# Tuning a minibinder against a Mesorhizobium protein

The target is an isocitrate lyase/phosphoenolpyruvate mutase family protein from an unclassified Mesorhizobium.

Target sequence: MISRSKKVEQFRVLHKSGCFLIPNPWDVAGARMMAGPGFRALATTSSGYAFLKGKKDGAKEVGRDESLAYAAEIAASTTVPVTADLEDCYEDTPEGVAETVRLAAEAGLAGLSIEDRQPKPGQPIRDFDAAVARVAAAVAAARKYDIVFTARADGVGKGVYGLDEAIRRLKAFEGSWR

Starting binder: GSLHVPASLDEDYVKRIVDIAKKNGYKVDMTPKELVEEAREYAKVLAEARGIPEEEAVGFIDIVMVN

Structure prediction before any mutation:
Amino acid sequence: MISRSKKVEQFRVLHKSGCFLIPNPWDVAGARMMAGPGFRALATTSSGYAFLKGKKDGAKEVGRDESLAYAAEIAASTTVPVTADLEDCYEDTPEGVAETVRLAAEAGLAGLSIEDRQPKPGQPIRDFDAAVARVAAAVAAARKYDIVFTARADGVGKGVYGLDEAIRRLKAFEGSWR
Amino acid sequence: GSLHVPASLDEDYVKRIVDIAKKNGYKVDMTPKELVEEAREYAKVLAEARGIPEEEAVGFIDIVMVN
């Protein structure tokens, strides 16, 4: 069994190539089948897991512990690095986000992603300063616990508008973080 | 950072995604044709495993582009 630290190294190397494909299996069986044909990394999917359990994605019906247990199961089932879609990291505060990152490393993950959306129908995007603080905490924790932090453009598959908006948001936050 | 976007079998769509990503500083060292071909091969595996069409399976494969 390859160590998590080695999986993190493999995932960092993969990111140096600049472009690659990553499958999103729903369960252990899918993960094993996808790892077999030469995929070099896997991602968990919150929407696929929610469907598997008969729950609504994005409605906070799947909590942090359940999401991490699911990701850990996937990570343990394969020799390739696994990155998890952890939505908003299940925490409002920078300290809470940092704890989620720590727990993701303990779960055996090589990476995780965070989005700045929140489960507030009237305010789906967090306040800018709050989002910056949360991302800064996530980046610091990711360095401390040796896990790859990524930003995801969720919903891009639904249309070109999704991609343009996701990129605009990522660029705005990156510019303010520097 | 990195950008994760769903893969597609539609080469014109993938070309638009790649053009936008490159304009915004993301490295894309695969052509749209190469991305579609690789996505199709991976989608075949998922489609067989899940008993779904390849076009539906490709939605569970992401293209990752790094800046």

All structures and shifts in binding described here were computed, not measured.

## Ser2Glu, Tyr26Phe and Tyr42Phe

Together, these changes reduced predicted binding relative to the starting binder, the first template. In the binder's loops, Glu2 hydrogen-bonded to target His15, which serine had only grazed, and Phe26 settled against target Leu170. On the second helix, Phe42 kept tyrosine's contacts with target Leu21 and Phe39. These contacts did not account for the decline, and the template stayed.

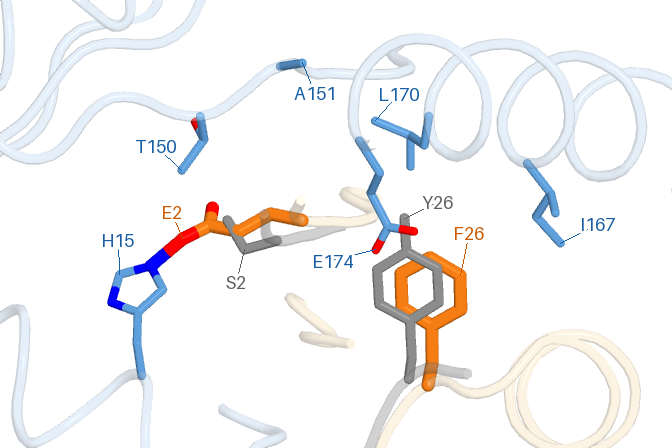
Ser2Glu and Tyr26Phe near target His15, Thr150 and Leu170, with old side chains gray, new ones orange and target residues blue. Dashes in these pictures mark polar contacts in a single prediction; the text goes by what most predictions agree on, which may be fewer bonds.

## Lys27Arg

Predicted binding was essentially unchanged by Lys27Arg. Both side chains lay against target Gly18 from a binder loop, and arginine added a hydrogen bond to the backbone of target Lys16. That bond brought no clear benefit, so the change was set aside.

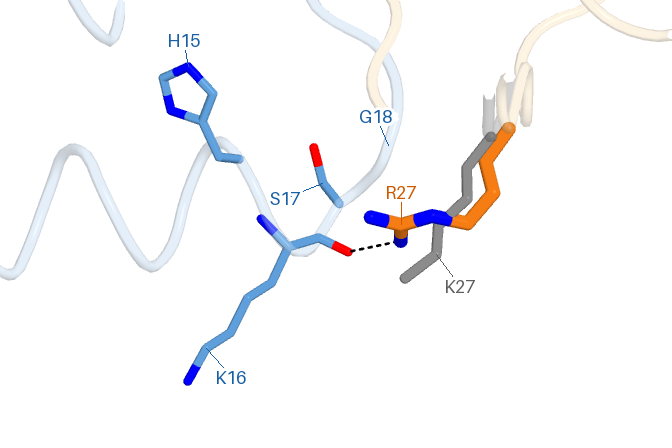
Lys27Arg beside target His15, Lys16, Ser17 and Gly18.

## Glu38Asp and Asp62Glu

This pair was predicted to be harmless but no help, and was not kept. On the second helix, Asp38 still touched target Leu21. On the second strand, Glu62 preserved the backbone pairing with target Ile22 and the salt bridge to Arg152. It also hydrogen-bonded to target Asn24 but approached the like charge of Asp154, effects that may have cancelled.

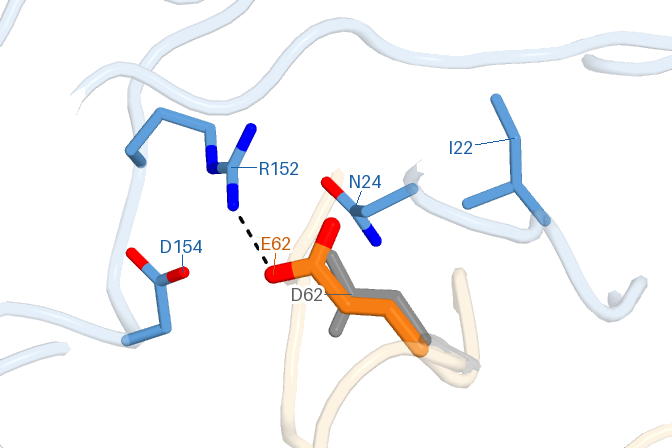
Asp62Glu among target Ile22, Asn24, Arg152 and Asp154.

## Val5Ala, Ala49Gly and Ile63Lys

Computed binding went down with these changes, and they were dropped. Shortening residue 5 in the first strand lost its contact with target Val156, while removing the methyl of helical residue 49 left target Met33 scarcely touched. In the second strand, Lys63 leaned on target Leu21, which isoleucine had only brushed. Lost nonpolar contact was a plausible cause, though no single change could be blamed.

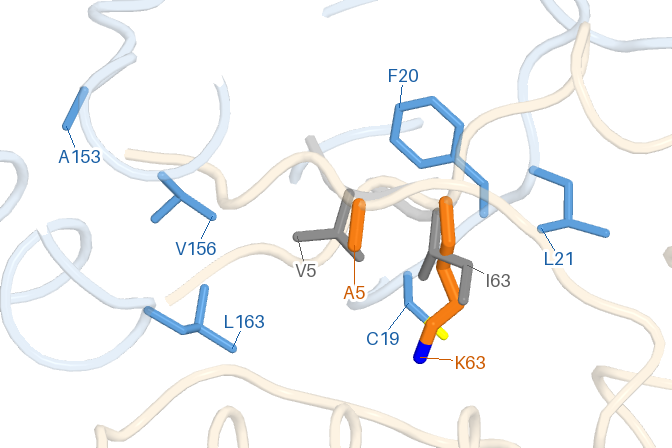
Ile63Lys and Val5Ala with target Phe20, Leu21 and Val156.

## Ala49Phe and Ile61Leu

The candidate carrying Ala49Phe and Ile61Leu left predicted binding about level. Phe49 extended from target Met33 to Ala29 and Gly30, and strand residue 61 traded target Leu21 for Phe39 while keeping Pro23. Elsewhere, binder Leu3 lost target Leu163. Contacts seemed to be redistributed more than strengthened, and the template stood.

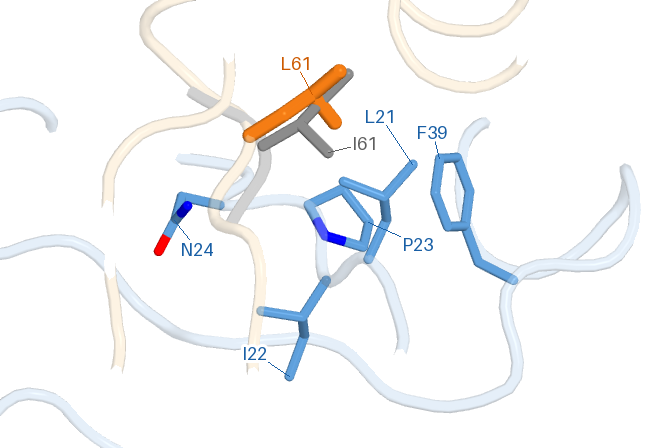
Ile61Leu near target Leu21, Pro23 and Phe39.

## Ile20Lys, Tyr42Leu and Phe60Ser

These changes were expected neither to help nor to hurt, and were not adopted. On the first helix, Lys20 retained target Leu163 and added a salt bridge to Asp164. Leu42 exchanged target Leu21 for Pro37. On the third helix, Ser60 lost the ring's contact with target Trp26 but kept the backbone hydrogen bonds to target Asn24, which need no particular side chain.

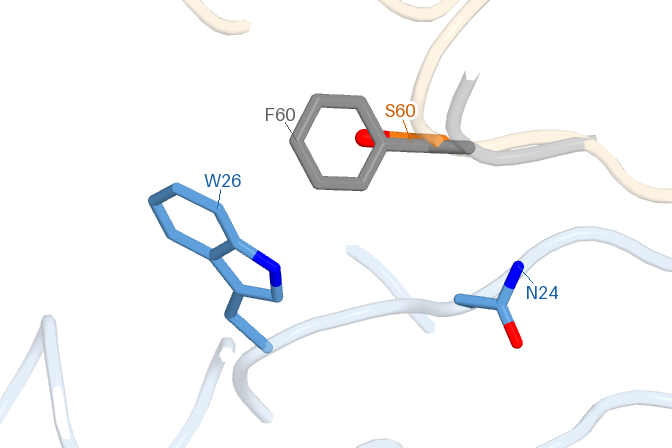
Phe60Ser beside target Asn24 and Trp26.

## Tyr42Ile, Phe60His and Met65Arg

This combination was predicted to be severely harmful and was discarded. Binder Tyr42 had rested on target Leu21 and Phe39, Phe60 on Trp26, and Met65 lightly on Gly18 and Cys19. Afterward the binder could not be placed reliably, leaving no new contacts to interpret. Because positions 42 and 60 had just tolerated other replacements, neither aromatic ring appeared indispensable.

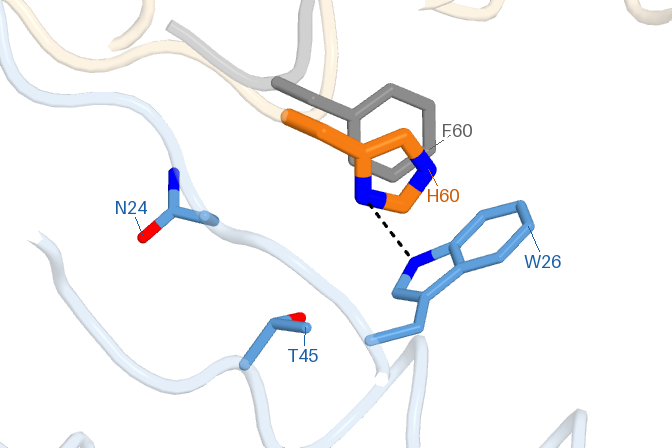
Phe60His with target Asn24, Trp26 and Thr45.

## Ser2Pro and Leu35Ile

Predicted binding improved with this pair, which produced a new template. Where serine had made only glancing contact, Pro2 nestled against target His15 and Thr150, and the backbones of binder residues 2 and 4 paired with target Ala151. On the second helix, Ile35 sat more firmly on target Cys19 and Leu21 than leucine had. Proline's restricted backbone may have steadied the terminus, but either change could have supplied the gain.

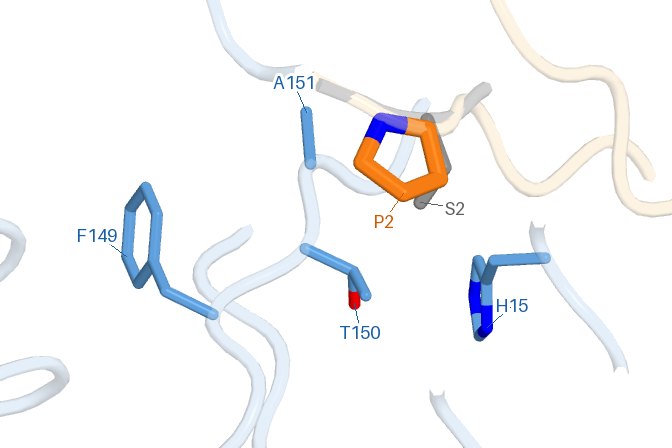
Ser2Pro against target His15, Thr150 and Ala151.

## Pro2Trp

On the new template, Pro2Trp was computed to be unfavorable. Tryptophan still touched target His15 and Thr150 and reached Val148, but the residue's backbone bond to Ala151 disappeared, as did binder Asp29's bond to target Gly18. The bulky ring perhaps disturbed how the terminus lay. Proline remained.

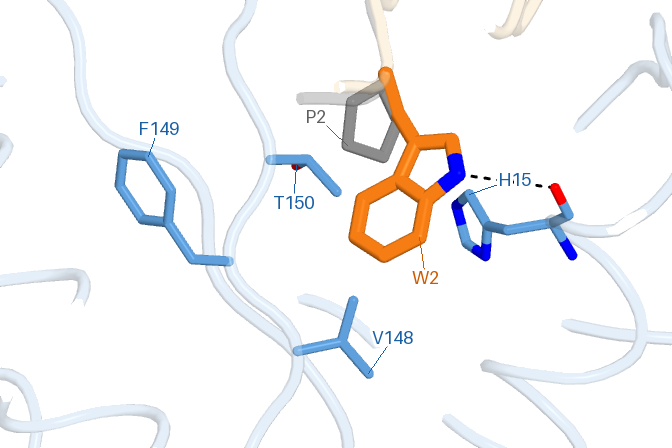
Pro2Trp near target His15, Val148 and Thr150.

## Arg50Gln

Computed binding went up with Arg50Gln, and it entered the template. At the end of the second helix, arginine had touched target Trp26 and formed a salt bridge with Asp27. Glutamine kept both partners, hydrogen-bonding to Asp27 and to the Trp26 backbone. Nearby, binder Leu46, Glu48 and Ile52 gained contacts with target Pro25, Met33 and Trp26, respectively, although the distant pairing with Ala151 was lost. The shorter, neutral amide may have let this helix seat better.

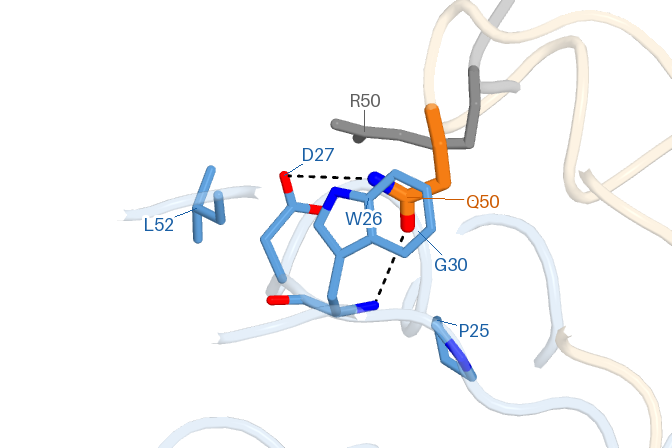
Arg50Gln beside target Pro25, Trp26 and Asp27.

## Glu38Gln

Glu38Gln made no real difference to predicted binding and was not retained. Glutamine kept the contact with target Leu21 but gave up a salt bridge that glutamate now made with target Arg40. That charge pair apparently contributed little, as is common when water competes for both partners.

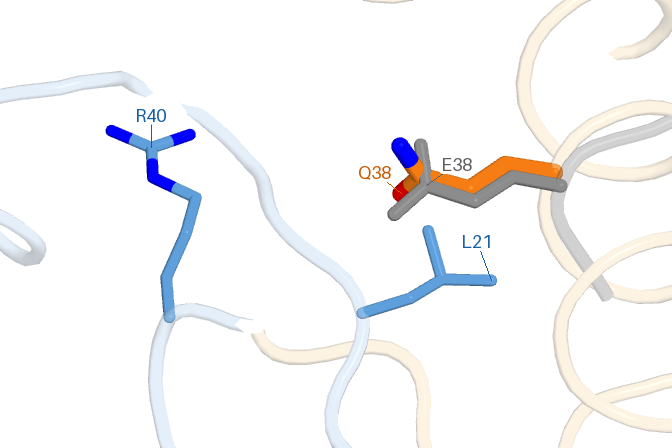
Glu38Gln next to target Leu21 and Arg40.

## Val66Lys

Placing lysine at position 66, in the binder's tail, was expected to hurt. The contact with target His15 and backbone bond to Gly18 survived, but valine's packing against Gly18 went, along with binder Ile35's contact with target Cys19. A compact nonpolar side chain probably fitted here better than a long charged one, and valine stayed.

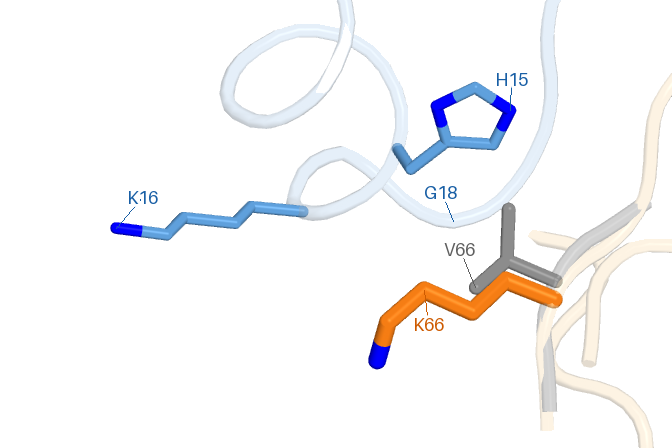
Val66Lys by target His15, Lys16 and Gly18.

## Tyr42Met and Val58Ala

With these changes, predicted binding held roughly steady, so the template did too. Met42 covered target Leu21, Pro23 and Phe39 as tyrosine had, but lacked the hydroxyl that had bonded to the backbone of target Gly38. Residue 58, on the third helix, had no consistent target contact in either form. Nonpolar coverage seemed to matter more at position 42 than the hydrogen bond.

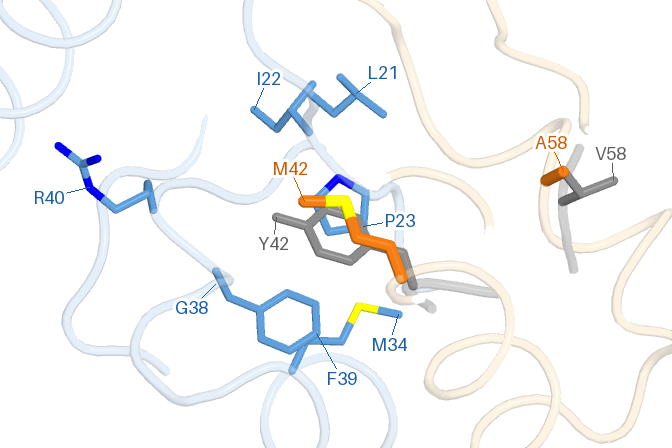
Tyr42Met and Val58Ala with target Leu21, Pro23, Gly38 and Phe39.

## Gln50Lys and Asp62Ser

This candidate had reduced predicted binding and was rejected. Lys50 restored a salt bridge to target Asp27 but lost glutamine's bond to the Trp26 backbone. Ser62 kept aspartate's bonds to target Ile22 and Asn24. The result agreed with the earlier preference for glutamine over a long cation, although removing the charge at position 62 could also have contributed.

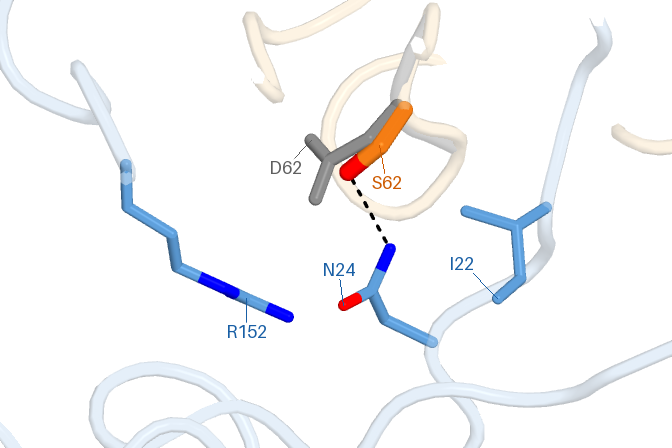
Asp62Ser near target Ile22, Asn24 and Arg152.

## Leu3Glu, Lys27Arg and Ile61Val

These changes were predicted to be helpful as a group and were carried forward. In the first strand, Glu3 lay against target Leu170, whereas leucine had touched Leu163 and Ile167. Arg27 hydrogen-bonded to the backbones of target His15 and Lys16 and rested on Gly18, which lysine had come to touch only lightly. Val61 kept target Leu21 but released Pro23. Arginine may have anchored its loop, but it had been neutral alone on an earlier template, so the source of the gain stayed uncertain.

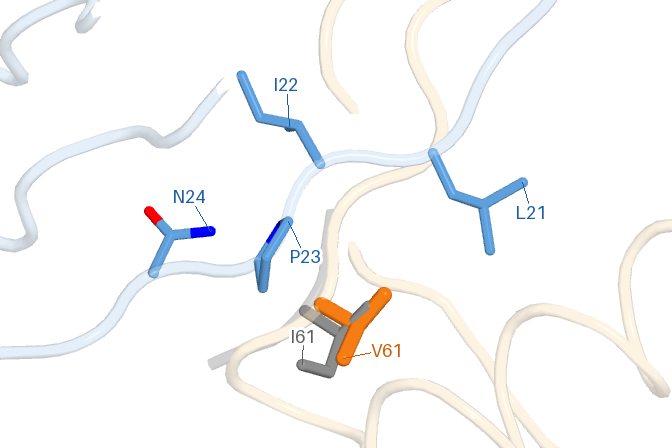
Ile61Val beside target Leu21, Ile22 and Pro23.

## His4Pro

Computed binding fell sharply with His4Pro, and histidine was kept. It had only skimmed target Thr83, Thr150 and Arg152, while proline pressed against Thr150, so the contacts offered little explanation. Proline lacks a backbone NH and fits poorly within strands, so it may have distorted the binder's first strand.

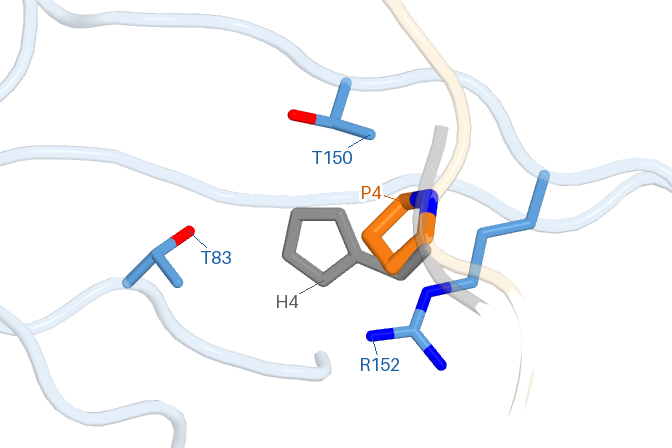
His4Pro near target Thr83, Thr150 and Arg152.

## The final design and the target's preferences

The best design combined Ser2Pro, Leu3Glu, Lys27Arg, Leu35Ile, Arg50Gln and Ile61Val. Its predicted binding was far better than the starting binder's, and its interface was modelled with confidence.

Final binder: GPEHVPASLDEDYVKRIVDIAKKNGYRVDMTPKEIVEEAREYAKVLAEAQGIPEEEAVGFVDIVMVN

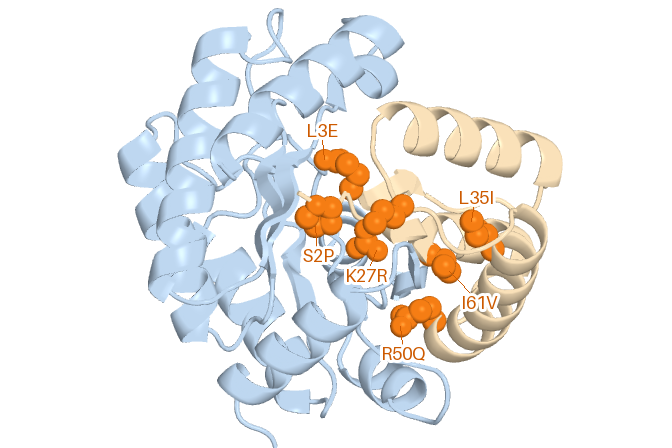
The whole final complex, with the target pale blue, the binder pale orange and side chains that differ from the start as orange spheres.

The predictions favored an interface built on backbone pairing, with binder residues 60, 62, 64 and 66 running along target Asn24, Ile22, Phe20 and Gly18. Beside this, nonpolar side chains at binder positions 35, 42, 45, 46 and 61 covered target Cys19, Leu21, Pro23, Pro25, Met34 and Phe39. Tyrosine, leucine and methionine each appeared acceptable at position 42. Binder Ile20 and Asn24 held a further patch at target Leu163, Ile167 and Lys171.

At the edges, the models preferred proline to tryptophan at binder position 2, compact valine at 66 and neutral glutamine at 50, against target Trp26, although glutamine's hydrogen bonds were absent from the final model. Glu3, Arg27, Ile35 and Val61 were supported only as parts of groups.

The predictions argued most clearly against proline at binder position 4, tryptophan at 2, lysine at 66 and the combination of Ile42, His60 and Arg65. Trimming residues 5 and 49 was also suspect. Salt bridges were an unreliable guide to computed binding, which appeared to depend more on close fit and an undisturbed backbone.